User: The target is the bacterial large ribosomal subunit protein bL21: MYAVVKTGGKQYRVEENQVLQVELMGDIGESISLTPLMLVDGSTVLAKPSELENVNVNAEIVDRGKSKKITGFTYKNKSNQRRRWGHRQNYNEIKITSISRNK

The starting binder is this nanobody: QVQLQESGGGLVQAGGSLRLSCAASGSISRNDIMGWYRQAPGKEREFVAGILVSVLTEYADSVKGRFTISRDNAKNTVYLQMNSLKPEDTAVYYCAVQRGPPGPIPWDEEEYYDYWGQGTQVTVSS

The two are predicted to dock like this:
């Protein structure tokens, strides 16, 4: 079973107990809810808003850091010219604590 | 291994429509992303549309409202319905597949697509 969630303008495939890096959402130890876009459970797919009202994706903020992120590849940069521009962004690590239905 | 074969390209007048198809052979899961890219002469290949599990879709801004991606998982086939075509849509259109591990969904990041088709030419005349 996995869900697709949207946070920080990005979409993530998530499973219970997964840790993922996201844009800052709060303080370490804080519990958060993530907005589900889809739930996939075996052959069952929930994607309608009415179906997703009963889907809960909960997480806990477990860490905070700055990423080493290469923020741009133009067509020329894809010719193996590795140019680092951009900035390190603050991020949270979050742990998916539960994905549940009918709660 | 996955092999991808595009079809449905051709010449069409501006304002017209085309439907592209891409048949996949080999092992493809409904949890894999299928998408369309395009490359005009002298330009970078750019993302057009992507689909996951026949329902979750993403589009490039330049094609929203005009193009529709769809998928038939039983046939391992993805489609791109292109309406209200413009000369700027002229390009070689590529079908691509991204394996779907847990984590971020990089719809428009070409390097995350593992398999690519040969491309089909779409030409839109004014």
């Amino acid at each position: 079973m996995y869900a697709v969630v949207k946070t920080g303008g990005k979409q993530y495939r998530v499973e219970e107990n997964q840790v993922l890096q996201v844009e800052l959402m709060g303080d370490i130890g804080e519990s958060i809810s993530l907005t589900p876009l889809m739930l996939v459970d075996g052959s069952t797919v929930l994607a309608k808003p009415s179906e997703l009202e009963n889907v809960n994706v909960n997480a806990e903020i477990v860490d905070r850091g700055k990423s080493k992120k290469i923020t741009g590849f133009t067509y020329k940069n894809k010719s193996n010219q590795r140019r680092r521009w951009g900035h390190r962004q603050n991020y949270n690590e979050i742990k998916i604590t539960s994905i549940s239905r009918n709660k | 291994q996955v092999q991808l074969q595009e079809s449905g390209g051709g010449l069409v007048q501006a304002g017209g429509s085309l439907r592209l198809s891409c048949a996949a052979s080999g092992s493809i899961s409904r949890n894999d992303i299928m998408g369309w890219y395009r490359q005009a002469p002298g330009k970078e290949r750019e993302f057009v549309a992507g689909i996951l599990v026949s329902v979750l879709t993403e589009y490039a801004d330049s094609v929203k409202g005009r193009f529709t991606i769809s998928r038939d998982n039983a046939k391992n086939t993805v489609y791109l319905q292109m309406n209200s075509l413009k000369p700027e849509d002229t390009a070689v259109y590529y079908c691509a597949v991204q394996r779907g591990p847990p984590g971020p969904i990089p719809w428009d990041e070409e390097e995350y697509y593992d398999y690519w088709g040969q491309g089909t030419q779409v030409t839109v005349s004014s």

How does it sit on the target?

Advisor: All the structures and binding effects here are computed predictions, not laboratory measurements. Residues are numbered sequentially along each chain, not by an antibody scheme.

The nanobody lies mostly against the target's strands. In CDR1, Arg30 hydrogen-bonds to the backbone of target Gly42 and touches Ser43, while binder Asn31 hydrogen-bonds to target Tyr2 and Arg13. In CDR2, Leu52, Val53, Val55 and Leu56 gather around target Met38.

In CDR3, Gly100 and Gly103 form backbone hydrogen bonds with target Arg13, and binder Pro104 rests against target Tyr12. Binder Ile105 covers target Val4, Gln11 and Tyr12, and binder Trp107 hydrogen-bonds to that same glutamine.

User: What does Q98I do?

Advisor: Binder Gln98, in CDR3, has no consistent contact with the target. The substitution is predicted to be tolerated, and the starting design remains the baseline, the best design so far and the one on which each mutant is built. Isoleucine finds no lasting partner either, which may explain why losing the polar amide matters little.

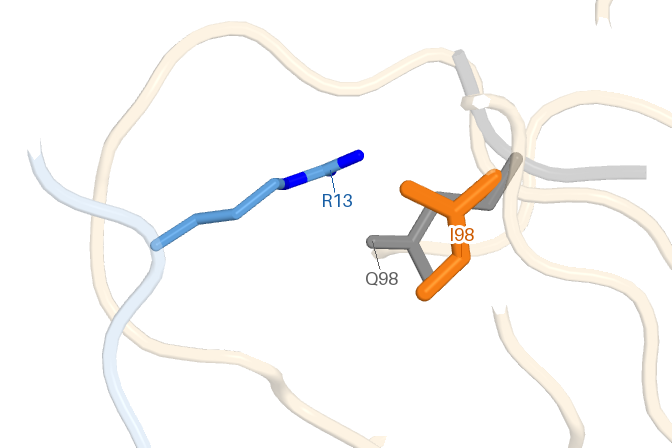
Q98I is shown near target Arg13, with the old side chain in gray, the new one in orange and the target in blue. In every panel, a dashed line is a polar contact in that particular model; the discussion ignores those that don't recur across predictions.

User: And N31D?

Advisor: Asn31 in CDR1 leans against target Tyr2 and hydrogen-bonds to it, while its backbone bonds to target Arg13. The mutant ranks higher and becomes the baseline. Aspartate keeps those contacts, although binder Arg30 stops touching target Ser43. A carboxylate may accept the tyrosine's hydrogen bond more strongly and suit the nearby positive arginine.

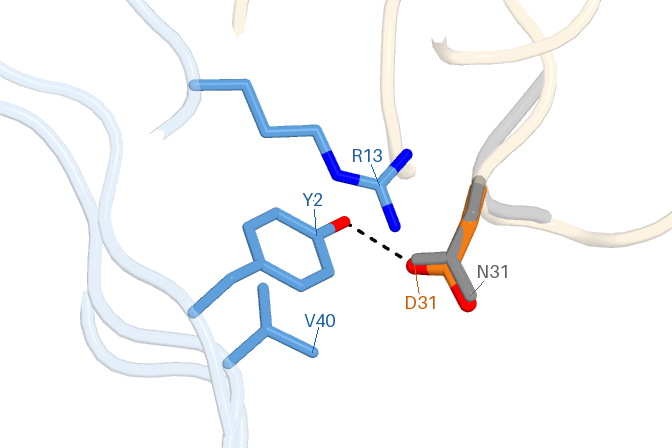
N31D is shown with target Tyr2, Arg13 and Val40.

User: How does W107Q fare?

Advisor: This replaces the CDR3 tryptophan that hydrogen-bonds to target Gln11. It is predicted to be damaging, so Trp107 stays. The mutant's placement is too uncertain for its contacts to be read. Glutamine can also donate hydrogen bonds, so the size or rigidity of the indole ring may be what counts.

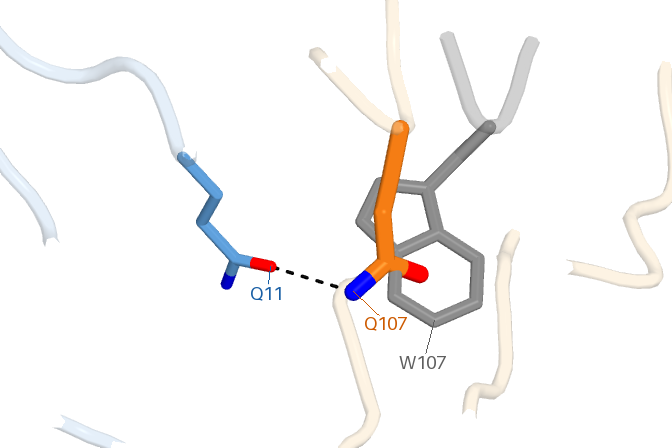
W107Q is shown with target Gln11.

User: What about V53A?

Advisor: Val53 in CDR2 sits against target Met38 and Val45. The mutant ranks about level with the baseline and is not carried forward. Alanine reaches only Met38, while binder Arg30 now meets target Val45, perhaps making up for the smaller side chain.

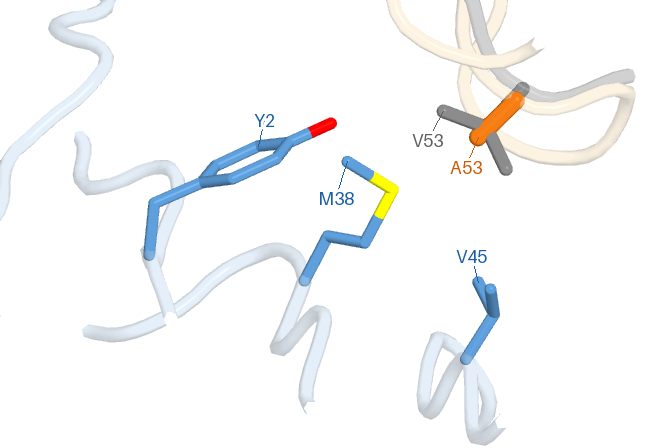
V53A is shown with target Tyr2, Met38 and Val45.

User: What happens with P102T?

Advisor: Pro102 in CDR3 only grazes target Arg13 and Gln18. Threonine is predicted to be advantageous and joins Asp31 in the baseline. It merely brushes Arg13, so the contacts do not explain the gain. Removing the proline ring may let the loop settle more comfortably.

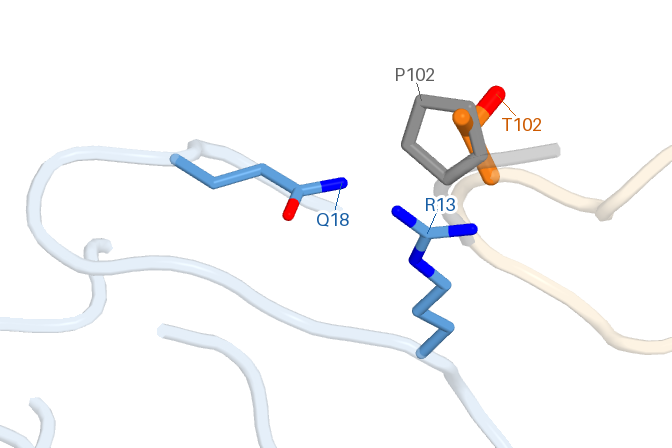
P102T is shown with target Arg13 and Gln18.

User: And V53L?

Advisor: Leucine lengthens the CDR2 side chain that touches target Met38 and Val45. This mutant ranks lower, and valine is retained. Leucine keeps both contacts and adds target Val40, so touching more of the target is not necessarily a benefit. Its shape may fit this hydrophobic patch less well.

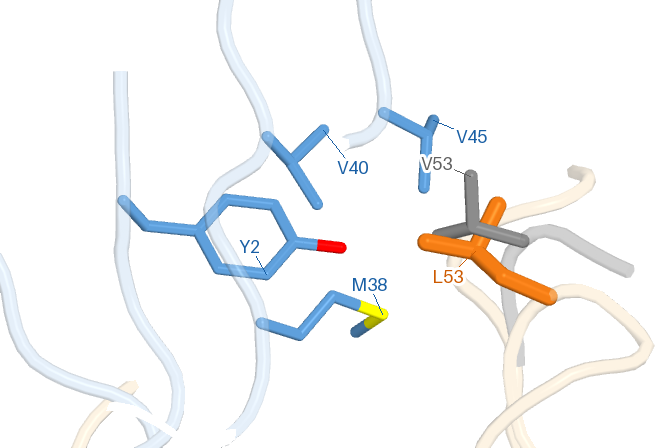
V53L is shown with target Tyr2, Met38, Val40 and Val45.

User: How does E109P compare?

Advisor: Glu109 in CDR3 has only marginal contact with target Thr74 and Lys76. Proline is predicted to be damaging and is left out. It has no regular contact with the target, and the cost could come from either the lost charge or a constrained backbone.

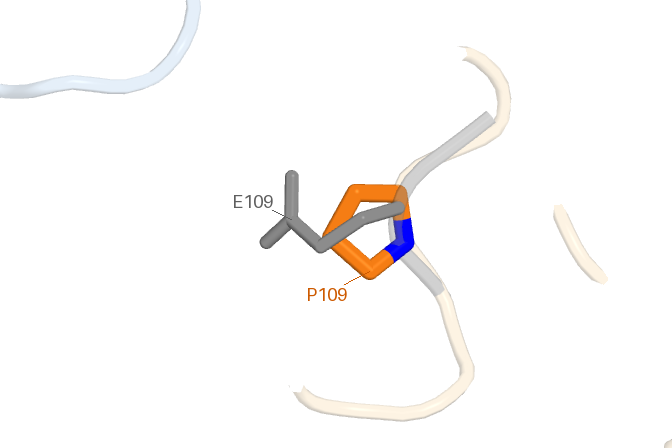
E109P is shown with the old binder laid onto the new pose and no target residue close enough to draw.

User: And E109Q?

Advisor: This turns the same glutamate, at the fringe of target Thr74 and Lys76, into a neutral amide. It is predicted to be tolerated, leaving the baseline unchanged. Glutamine makes no persistent contact either. The charge therefore seems dispensable, which points to backbone restriction as proline's likely problem.

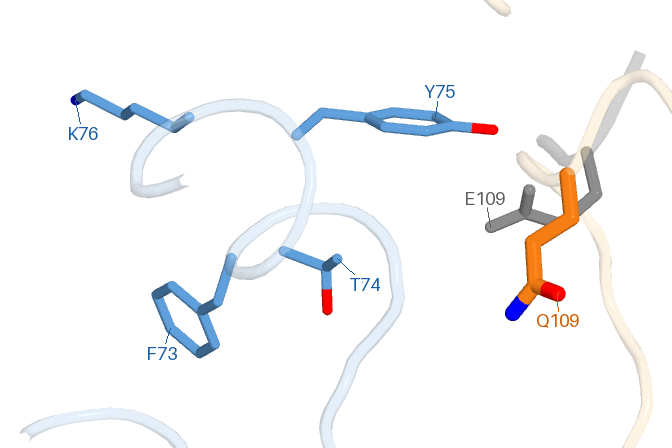
E109Q is shown with target Phe73, Thr74, Tyr75 and Lys76.

User: What does V53I do?

Advisor: It adds a carbon to the CDR2 valine lying against target Met38 and Val45. The ranking is essentially unchanged, and the baseline keeps valine. Isoleucine touches both and also target Val40, while binder Val55 loses target Met38, so the changes may offset each other. Isoleucine also branches at the same carbon as valine, possibly helping it fit where leucine does not.

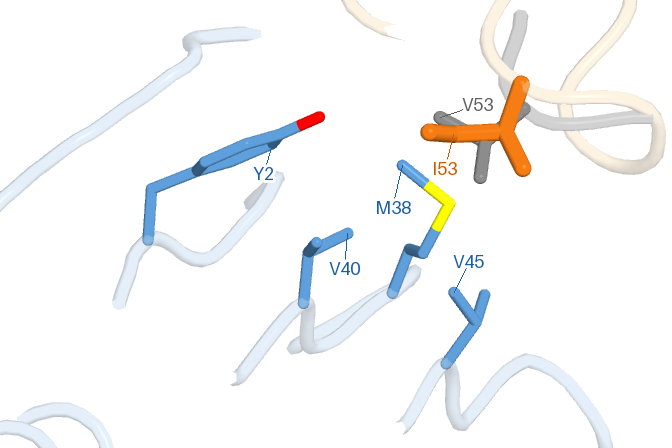
V53I is shown with target Tyr2, Met38, Val40 and Val45.

User: What about R30F?

Advisor: Arg30 in CDR1 hydrogen-bonds to the backbone of Gly42, in a target loop. With phenylalanine the design ranks lower, so arginine stays. The ring lies against target Val40 and Val45, and the hydrogen bond is gone. Elsewhere, binder Thr102 gains target Glu15, but binder Val55 loses target Met38 and binder Ile105 loses target Tyr12. The new hydrophobic contact apparently fails to repay these losses.

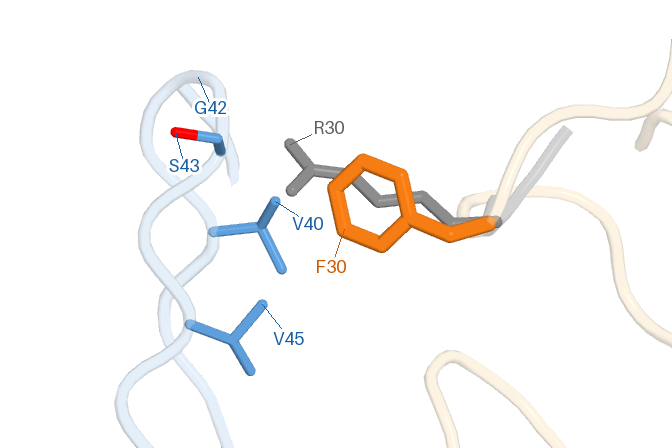
R30F is shown with target Val40, Gly42, Ser43 and Val45.

User: How does P106Y fare?

Advisor: Pro106 lies in CDR3 with no sustained target contact. The substitution is predicted to be advantageous, so the baseline now carries Asp31, Thr102 and Tyr106. Tyrosine does not consistently engage the target either, leaving the gain unexplained by contacts. It might change how the loop presents its neighbors, Ile105 and Trp107.

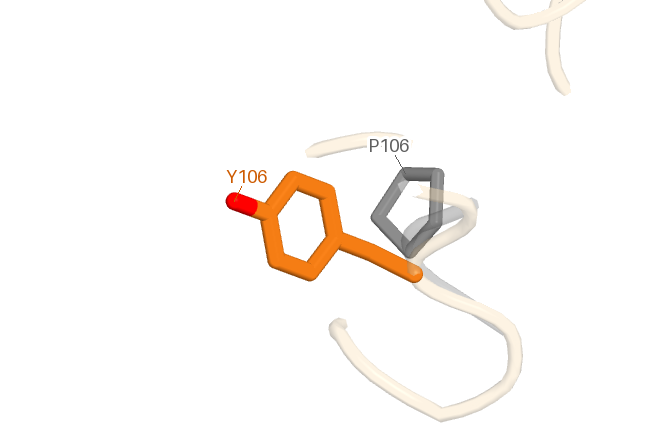
P106Y is shown with no target residue close enough to draw.

User: And G103P?

Advisor: Gly103 in CDR3 forms a backbone-to-backbone hydrogen bond with target Arg13. The mutant ranks lower and is set aside. Proline touches target Tyr12, but the bond disappears. With no amide hydrogen and a narrow range of backbone angles, proline is probably ill suited to pairing with this strand.

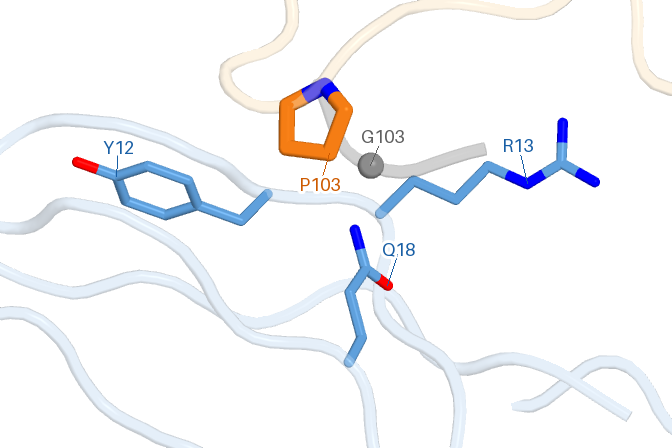
G103P is shown with target Tyr12, Arg13 and Gln18.

User: What happens with P101Y?

Advisor: In the current baseline, the backbone of CDR3 Pro101 hydrogen-bonds to target Arg13. Tyrosine is predicted to be tolerated, though it is not adopted. It only skims Arg13, but binder Asp31 regains a backbone bond to that arginine, which this baseline lacks, and binder Thr102 meets target Glu15. These contacts may compensate.

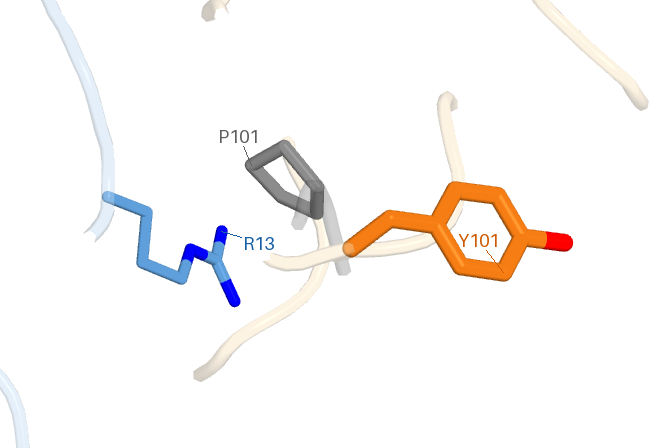
P101Y is shown with target Arg13.

User: What about I105F?

Advisor: Ile105 in CDR3 nestles against target Val4, Gln11 and Tyr12, and its backbone pairs with that of Gln11. The mutant ranks far lower, and the baseline stands. Phenylalanine touches the same residues plus target Arg13, and binder Asp31 gains a backbone bond to that arginine, but the pairing with Gln11 is lost. The bulky ring may hold the two backbones apart.

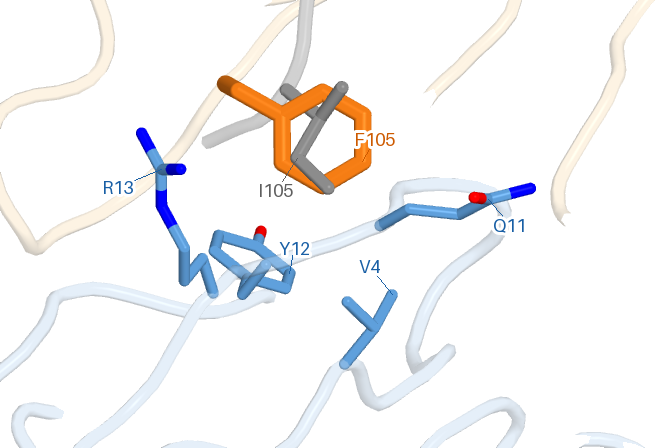
I105F is shown with target Val4, Gln11, Tyr12 and Arg13.

User: And I105V?

Advisor: This trims a carbon from the same isoleucine, which spans target Val4, Gln11 and Tyr12. The substitution is predicted to be damaging and is not kept. Valine preserves the backbone bond and the contacts with Gln11 and Tyr12, but falls short of Val4. That suggests the extra hydrophobic reach matters.

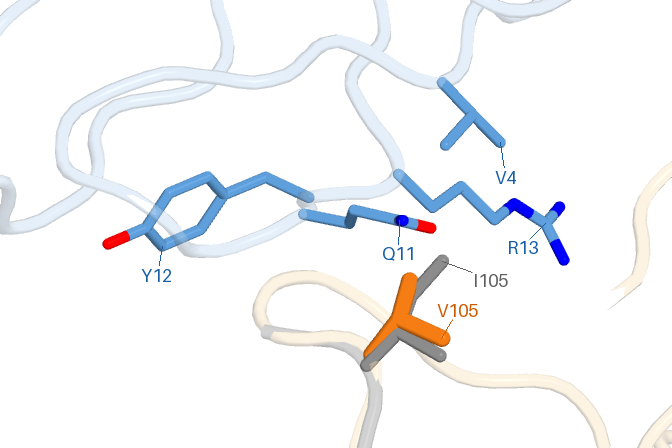
I105V is shown with target Val4, Gln11, Tyr12 and Arg13.

User: How does I105H compare?

Advisor: A polar ring replaces the isoleucine that bonds to target Gln11 and touches Val4 and Tyr12. This is predicted to be severely damaging, so Ile105 remains. The binder shifts, leaving histidine in only faint contact with target Gln11, Tyr12 and Arg13. Binder Pro101 and Gly103 lose their backbone bonds to Arg13, which bonds to binder Asp31 and Arg99 instead. Histidine probably has neither the shape nor the hydrophobicity to anchor the loop.

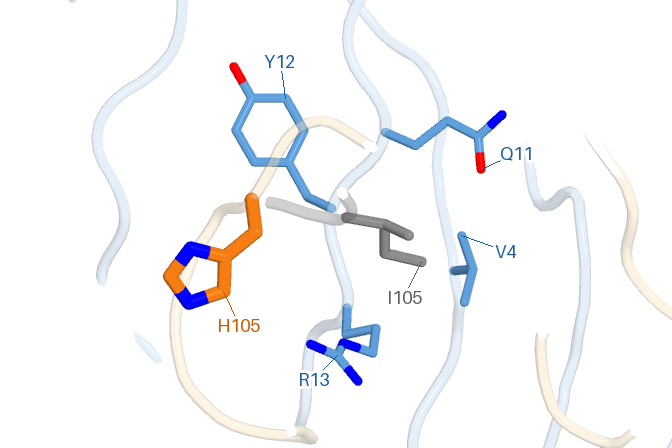
I105H is shown with target Val4, Gln11, Tyr12 and Arg13.

User: What does P104S do?

Advisor: Pro104 in CDR3 rests against target Tyr12. The serine mutant ranks lower, so proline is kept. Serine still touches Tyr12, and the contacts alone give no explanation. Proline may offer the aromatic ring a better nonpolar surface, or hold the loop in a useful shape.

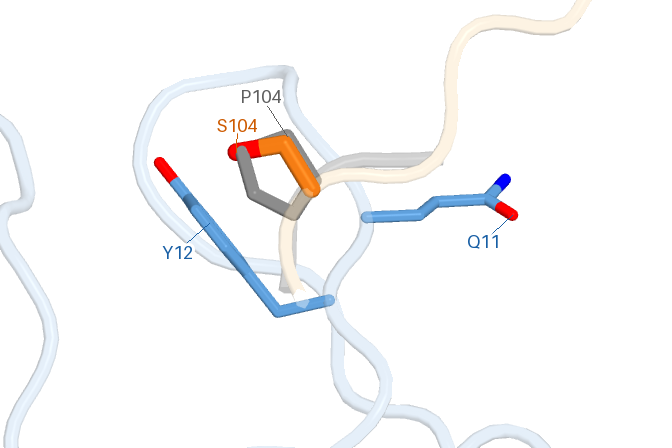
P104S is shown with target Gln11 and Tyr12.

User: Which design is best overall?

Advisor: It is the one carrying N31D, P102T and P106Y: QVQLQESGGGLVQAGGSLRLSCAASGSISRDDIMGWYRQAPGKEREFVAGILVSVLTEYADSVKGRFTISRDNAKNTVYLQMNSLKPEDTAVYYCAVQRGPTGPIYWDEEEYYDYWGQGTQVTVSS

It ranks far higher than the start, and its interface is predicted with moderate confidence.

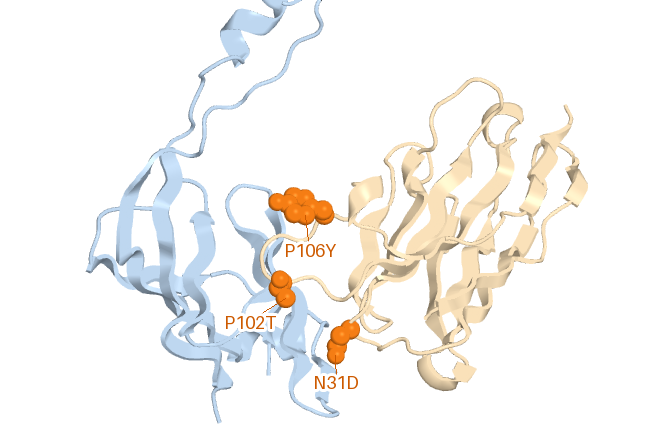
The whole final complex is shown with the target in pale blue, the binder in pale orange and the side chains that differ from the start as orange spheres.

User: What does this target want from a binder?

Advisor: The predictions favor a CDR3 whose backbone pairs with the target strand at Gln11 and Arg13. On the binder, that means glycine at 103, proline at 104 against target Tyr12, isoleucine at 105 reaching target Val4, and tryptophan at 107 bonding to target Gln11. Threonine at 102 and tyrosine at 106 are preferred to proline, despite little direct contact.

In CDR1, they favor aspartate at 31 beside target Tyr2, and arginine at 30 bonding to target Gly42. CDR2 supplies aliphatic side chains around target Met38, with valine, alanine or isoleucine all acceptable at 53.

The modelled results argue against phenylalanine at binder position 30, leucine at 53, proline at 103 or 109, serine at 104, valine at 105 and glutamine at 107. Above all, they disfavor phenylalanine or histidine at 105, where either ring costs the backbone pairing with target Gln11.